Researcher: The target is the bacterial protein CheW, with this sequence: MNKNATNYQNPLQKSQRVKTLKFLIFKVGKLNLALSIERVKKVLHYTPVYSSGLNFLGVAHIGEQEITVIDLHRRLFHESQAILSGTKGYLILAQNTEGEFFGIWVGETPTLVDAPINQIRELPESYRRADTLEIASHVTVIKDKQDSLTVFILDADRLLSPVSV

The starting minibinder is: MTFEEKVDKAAEKLGKVIDKYLKEDKIKRPEAIMLVNNLMTLYFFSPDKDDVDKDKIVKELSKYMPDAKDEIKEILEEL

Co-folded model of the target and the binder:
Amino acid sequence: MNKNATNYQNPLQKSQRVKTLKFLIFKVGKLNLALSIERVKKVLHYTPVYSSGLNFLGVAHIGEQEITVIDLHRRLFHESQAILSGTKGYLILAQNTEGEFFGIWVGETPTLVDAPINQIRELPESYRRADTLEIASHVTVIKDKQDSLTVFILDADRLLSPVSV
Amino acid sequence: MTFEEKVDKAAEKLGKVIDKYLKEDKIKRPEAIMLVNNLMTLYFFSPDKDDVDKDKIVKELSKYMPDAKDEIKEILEEL
């Protein structure tokens, strides 16, 4: 007769909950990018963006504030891609760790996702220094139905800095 | 060396090949970024597999970097 009838405790099954972090995920070209939800203040419908003199930075008037807006498509790919006819997209209002507000212009509706901490990996250093994804710090893969989505987690403190070349 | 450590080392070397091609204007930035995205999907996040699909990686990279094919193969032989 088994004397352990009251509490079945398998450390691998019951007493462990996988800790998760919450991200706002959005597409830029064919990439899936993310910000930690702690960086995100709100998501707005597109607001007109005016040039600031840099090719990937602009300015939007949001209420009575002027907010720097980042065109991530241009920052990453060095080329413009018009948002499809019939949608003007969204602005993600976010804040870096220094408290500076900024916006990110995206073409499609962002979504919220929880990702397990143990599935979040630091990007290899060569990829951050290869001048392709220097604005990302981590990567995860998220199952979406039958697909796997590679999601690059942005470093909010690197988005306003100039890119070399 | 663990399999994950070997994969990380190979990925670092492949990243340098991609960066060299980009800086020499042999590929465009959208192509370079797509290659990085595919590499992350194909073998950084295939847990439970002892085998990376090396032939698929060589095939995908050689489309855009054909004269690096032998270098790519040498890097992957370390896995």

All structures and outcomes here come from computation, not measurement.

Phe45, on the binder's second helix, has no steady target contact. What happens to binding with Phe45Glu?

Modeller: It probably stays level, so the parent, our best design so far, stands. Glu45 gains a backbone hydrogen bond with the target's Lys143, to no apparent benefit.

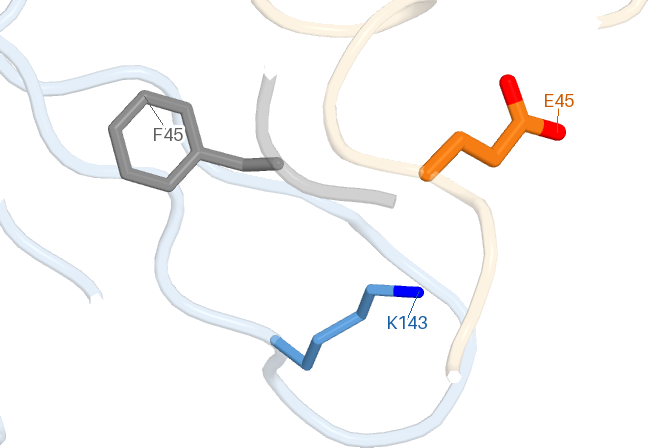
Phe45Glu near the target's Lys143, with the old side chain gray, the new one orange and target residues blue. Throughout, dashed lines are the polar contacts of just the one model drawn; the discussion ignores those that don't recur across predictions.

Researcher: Ile33, in the same helix, rests against the target's Leu31, Leu76 and Phe77. Does Ile33Leu reduce binding?

Modeller: No, it increases predicted binding, and this mutant becomes the parent. Leu33 keeps those neighbours and adds the target's Thr132 and Leu133, while binder Lys16 meets target Ser126. Leucine branches farther from the backbone, which may fill this hydrophobic patch better.

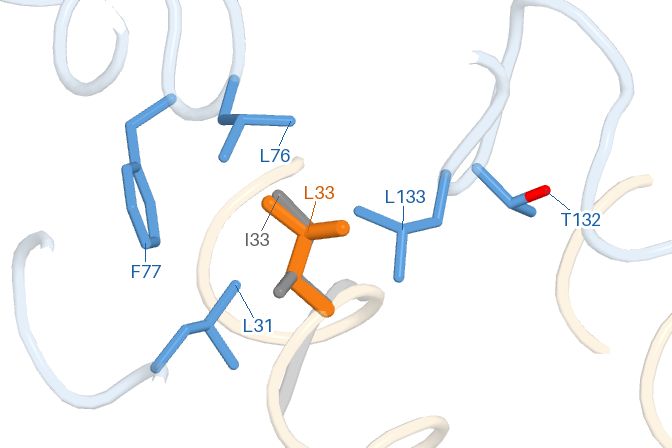
Ile33Leu among the target's Leu31, Leu76, Phe77, Thr132 and Leu133.

Researcher: Leu33 fills that patch, and binder Met40 touches the target's Tyr127, Val139 and Phe152. Is Leu33Val with Met40Leu expected to increase affinity?

Modeller: No, a large decrease is expected, with no reliable binding pose. Both swaps shorten hydrophobic side chains and may leave gaps, but their effects can't be separated.

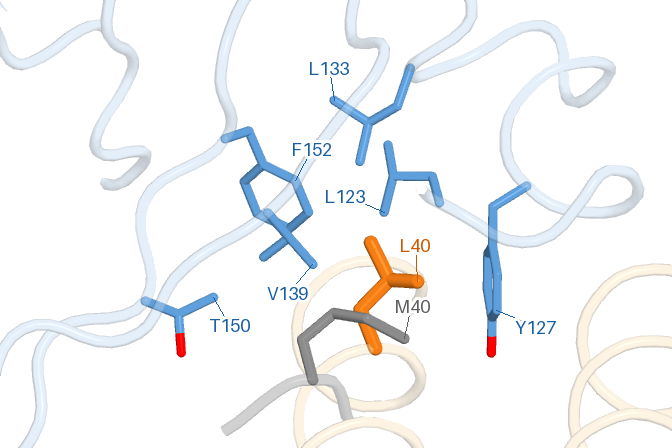
Met40Leu with the target's Tyr127, Val139 and Phe152.

Researcher: Binder Asn37 lies against the target's Leu31, Thr150 and Phe152. With Asn37Glu alone, would binding remain the same?

Modeller: No, it is predicted to decrease. Glu37 loses Leu31, and binder Met34 loses target Lys30, among other shifts. A longer, charged side chain probably suits this largely nonpolar spot poorly.

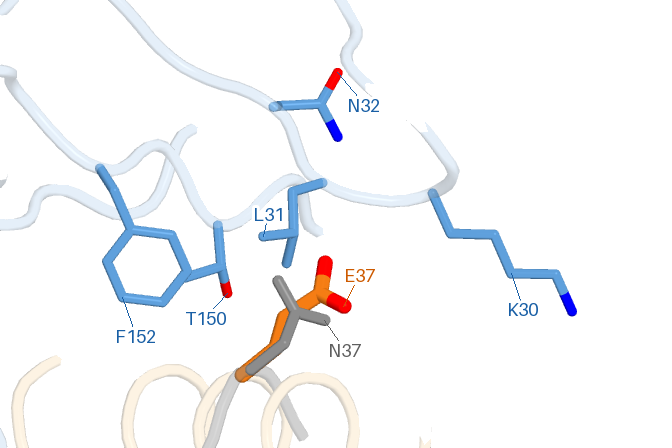
Asn37Glu near the target's Leu31, Thr150 and Phe152.

Researcher: Binder Phe44 covers the target's Arg121, Val139, Thr140 and Val141. What happens with Phe44Val?

Modeller: Binding probably stays level, and the parent stays. Val44 makes no lasting contact, so the ring seems dispensable.

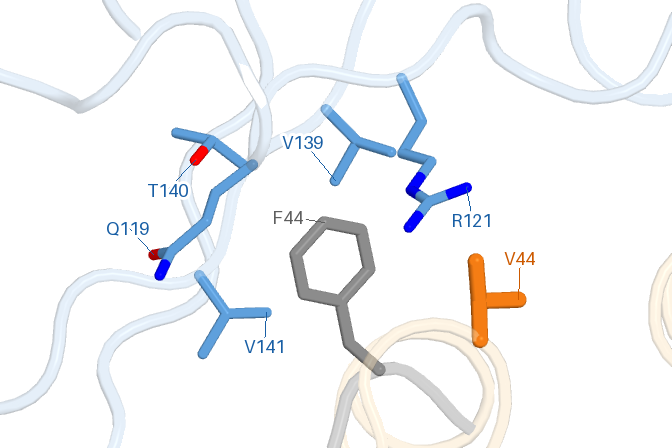
Phe44Val beside the target's Arg121, Val139, Thr140 and Val141.

Researcher: Back to Asn37, against the target's Leu31, Thr150 and Phe152. Does Asn37Ser reduce binding?

Modeller: Yes, sharply in the prediction, and the binder finds no convincing placement. Serine may be too small; with the glutamate result, this suggests both size and neutrality matter.

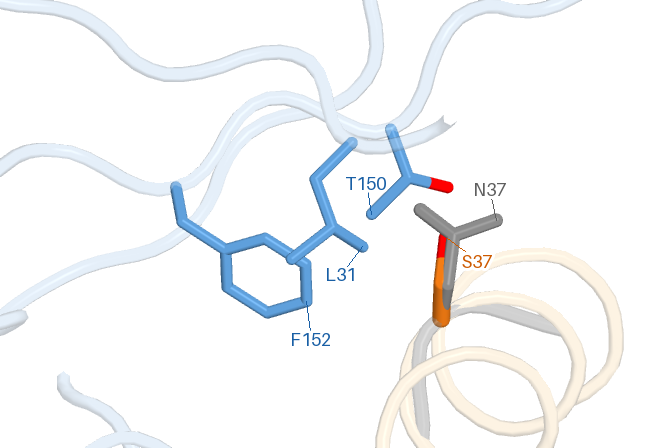
Asn37Ser with the target's Leu31, Thr150 and Phe152.

Researcher: Binder Arg29 hydrogen-bonds to the target's His78 and the backbone of Leu76, Asp131 and Thr132, and touches Phe77. Is Arg29Asn expected to increase affinity?

Modeller: No change is expected, so it isn't kept. Asn29 still bonds to His78 and the Asp131 backbone, which may be enough.

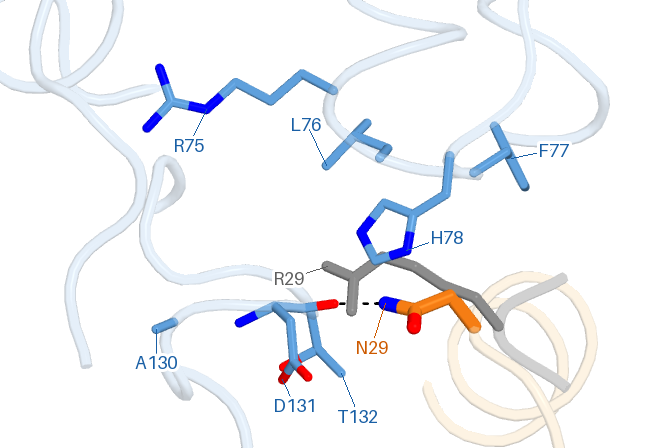
Arg29Asn near the target's Leu76, His78, Asp131 and Thr132.

Researcher: Glu4, in the binder's first helix, forms a salt bridge with target Arg121, and Asn37 sits by target Leu31 and Phe152. With Glu4Gln and Asn37Phe, would binding remain the same?

Modeller: No, predicted binding falls, and the pose is uncertain. The lost charge or a crowding ring could be responsible.

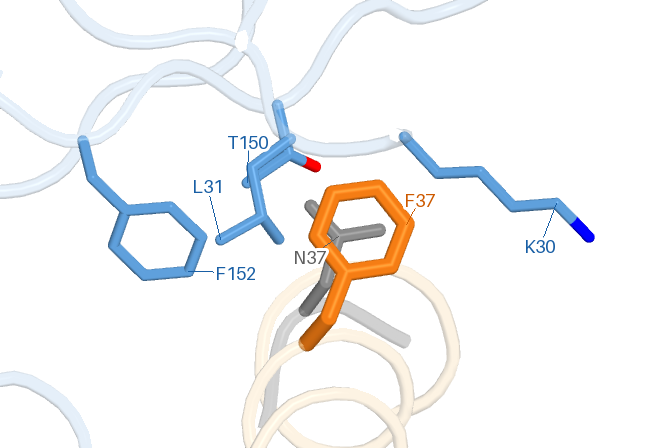
Asn37Phe with the target's Leu31, Thr150 and Phe152.

Researcher: Met40 nestles against the target's Tyr127, Val139 and Phe152. What happens with Met40Asp?

Modeller: Binding probably deteriorates greatly, with no dependable pose. Burying a short, charged side chain among hydrophobic groups is likely costly.

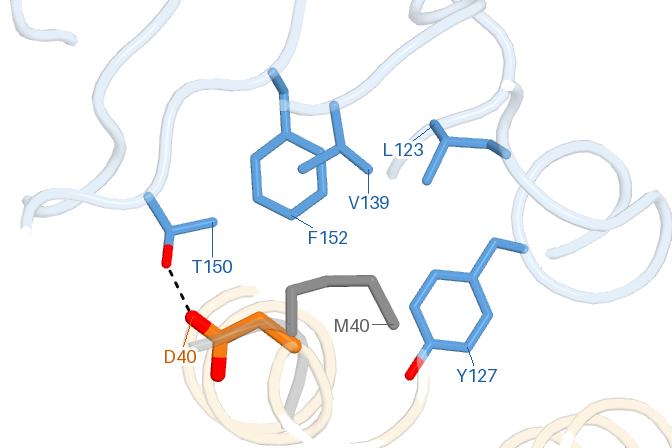
Met40Asp with the target's Tyr127, Val139 and Phe152.

Researcher: Lys23, in the binder's first helix, touches target Asp131. Does Lys23Pro reduce binding?

Modeller: Yes, the predicted loss is large, and no clear pose emerges. Proline lacks the backbone NH that helices use for hydrogen bonding, so it may distort the binder besides removing that contact.

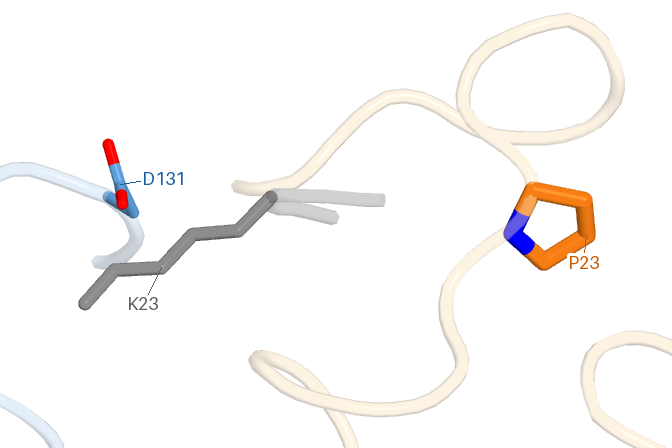
Lys23Pro, overlaid on the parent's pose, near the target's Asp131.

Researcher: Binder Glu12 has a backbone hydrogen bond with target Ser126. Is Glu12Tyr expected to increase affinity?

Modeller: No change is expected, and the parent stands. Tyr12 leans on Ser126 instead. Binder Phe44 gains target Pro124 while binder Asp8 loses its salt bridge to Arg121, so gains and losses may cancel.

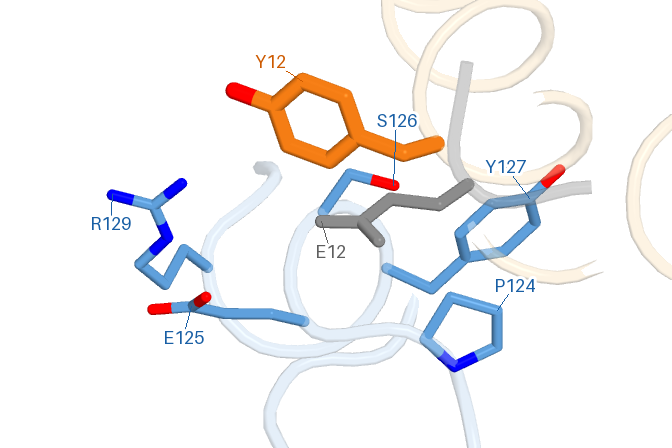
Glu12Tyr beside the target's Pro124, Ser126 and Tyr127.

Researcher: With Glu12Met at that same Ser126 contact, would binding remain the same?

Modeller: No, it is predicted to decrease, with the pose in doubt. The contacts don't explain why tyrosine is tolerated and methionine isn't.

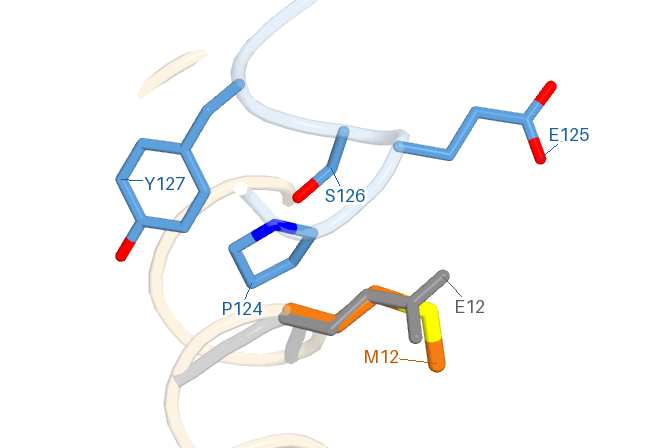
Glu12Met, overlaid on the parent's pose, near the target's Ser126.

Researcher: Binder Gly15 has a backbone hydrogen bond with target Tyr127, and Asn37 meets target Leu31, Thr150 and Phe152. What happens with Gly15Leu plus Asn37Ile?

Modeller: Binding probably deteriorates greatly, leaving no trustworthy pose. Leucine may block the close approach to Tyr127, or branched isoleucine may fit badly; this mutant can't distinguish them.

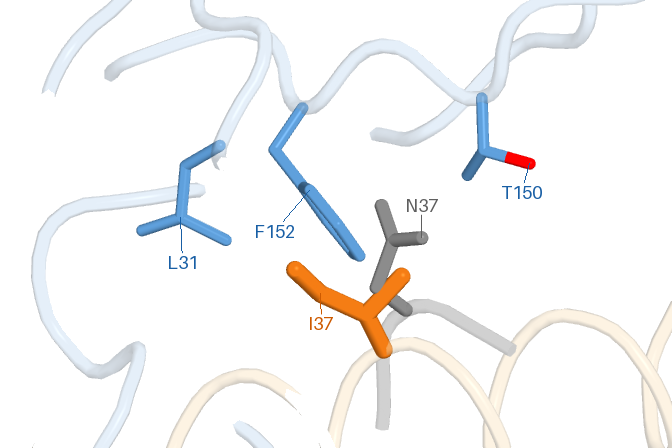
Asn37Ile with the target's Leu31, Thr150 and Phe152.

Researcher: Phe44 spans target Arg121 and Val139 through Val141, while binder Pro47, in the second helix, has no steady contact. Does Phe44Val with Pro47Leu reduce binding?

Modeller: No, predicted binding rises greatly, making this the new parent. Val44 touches the target's Val139 and Val141, and Leu47 lies against Arg121. Binder Asp48 bridges to that arginine as Asp8 lets go, and binder Tyr43 gains target Pro124. Phe44Val alone changed little, which points to Pro47Leu, possibly in concert with it. Replacing proline may also steady the helix end.

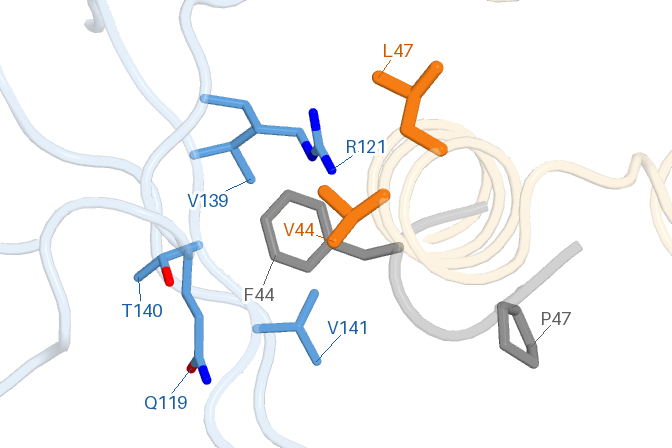
Phe44Val and Pro47Leu with the target's Arg121, Val139 and Val141.

Researcher: Met40 now contacts the target's Leu123, Pro124, Tyr127 and Phe152, and Leu47 contacts Arg121. Is Met40Leu with Leu47Gln expected to increase affinity?

Modeller: No, a steep decrease is expected, without a credible pose. Both mutants containing Met40Leu fare badly, hinting that methionine's flexible reach matters, but neither isolates it.

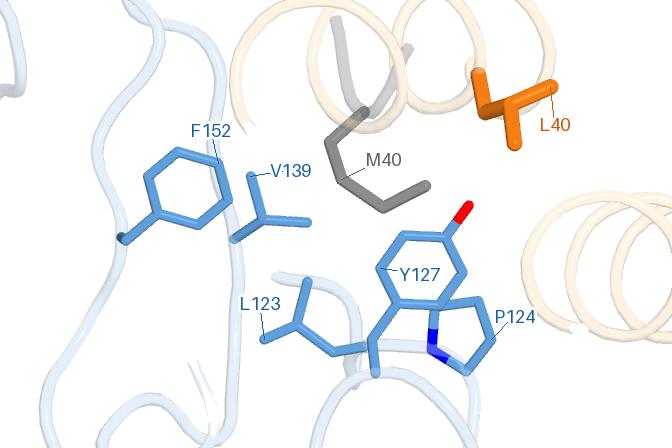
Met40Leu, overlaid on the parent's pose, near the target's Leu123, Pro124, Tyr127 and Phe152.

Researcher: Binder Thr41 hydrogen-bonds to target Thr150, and Leu47 rests on Arg121. With Thr41Asp and Leu47Ser, would binding remain the same?

Modeller: No, predicted binding drops a long way. Asp41 loses that bond and only grazes the target's Val141, Lys143 and Ser148, while Ser47 holds no contact. Met40 also slips off target Leu123 and Pro124. Either swap could be the cause.

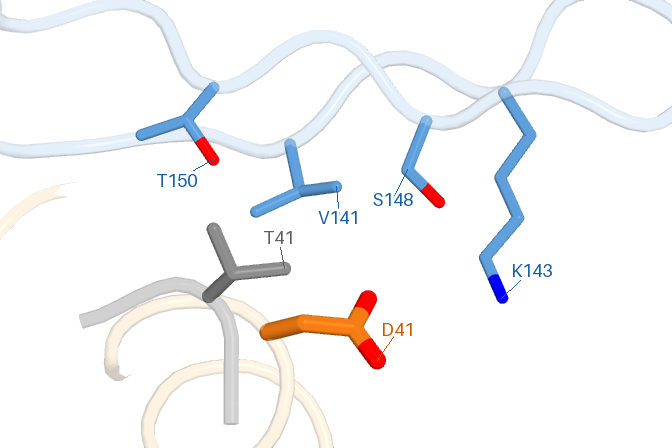
Thr41Asp near the target's Val141, Lys143, Ser148 and Thr150.

Researcher: In this parent, Glu12 touches the target's Pro124 and Ser126 and bonds to the Glu125 backbone. What happens with Glu12Ser?

Modeller: Binding probably stays level, so the parent stays. Ser12 makes a backbone hydrogen bond with Ser126, and binder Asp8 picks up Pro124, perhaps compensating.

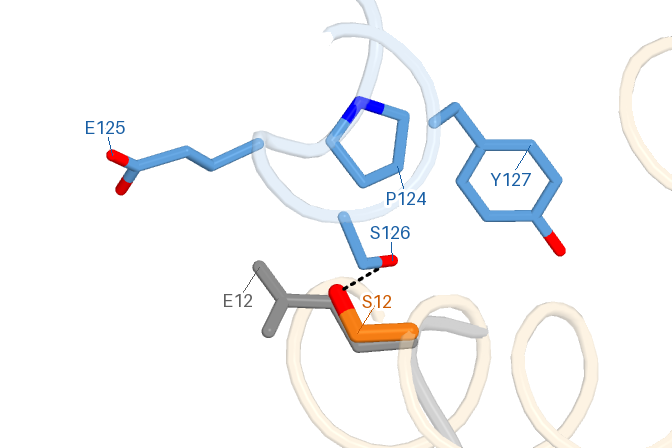
Glu12Ser beside the target's Pro124, Glu125 and Ser126.

Researcher: Which design is best overall?

Modeller: The one carrying Ile33Leu, Phe44Val and Pro47Leu, predicted to bind far better than the start, with a confidently modelled interface: MTFEEKVDKAAEKLGKVIDKYLKEDKIKRPEALMLVNNLMTLYVFSLDKDDVDKDKIVKELSKYMPDAKDEIKEILEEL

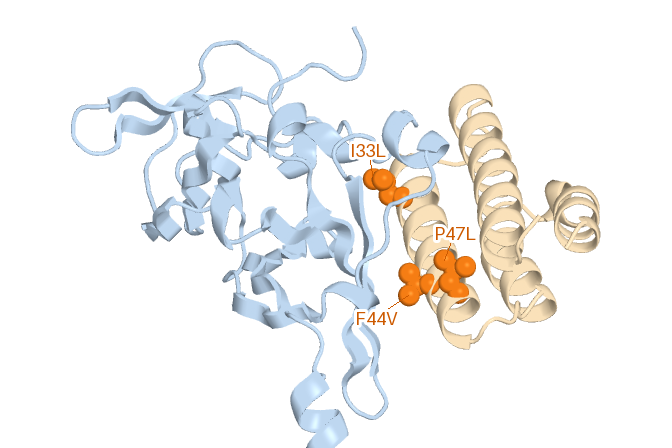
The final complex, with the target pale blue, the binder pale orange and side chains that differ from the start as orange spheres.

Researcher: What does this target want from a binder?

Modeller: The predictions favor a helix laying well-fitted hydrophobic side chains along CheW. They favor leucine at binder position 33, against the target's Leu31, Leu76, Phe77 and Leu133, and methionine at 40, against Tyr127 and Phe152. Between them, neutral, medium-sized Asn37 outperforms both replacements tested alone. Farther along, they favor Val44 together with Leu47, which meets target Arg121 alongside binder Asp48. Gly15 and Thr41 seem worth keeping for their hydrogen bonds, though neither is changed alone.

Binder positions 29 and 45 accept the polar swaps tried, and 12 accepts tyrosine or serine but not methionine. The predictions argue against negative charge at 37 or 40, shrinking the central side chains, and proline at 23 or 47.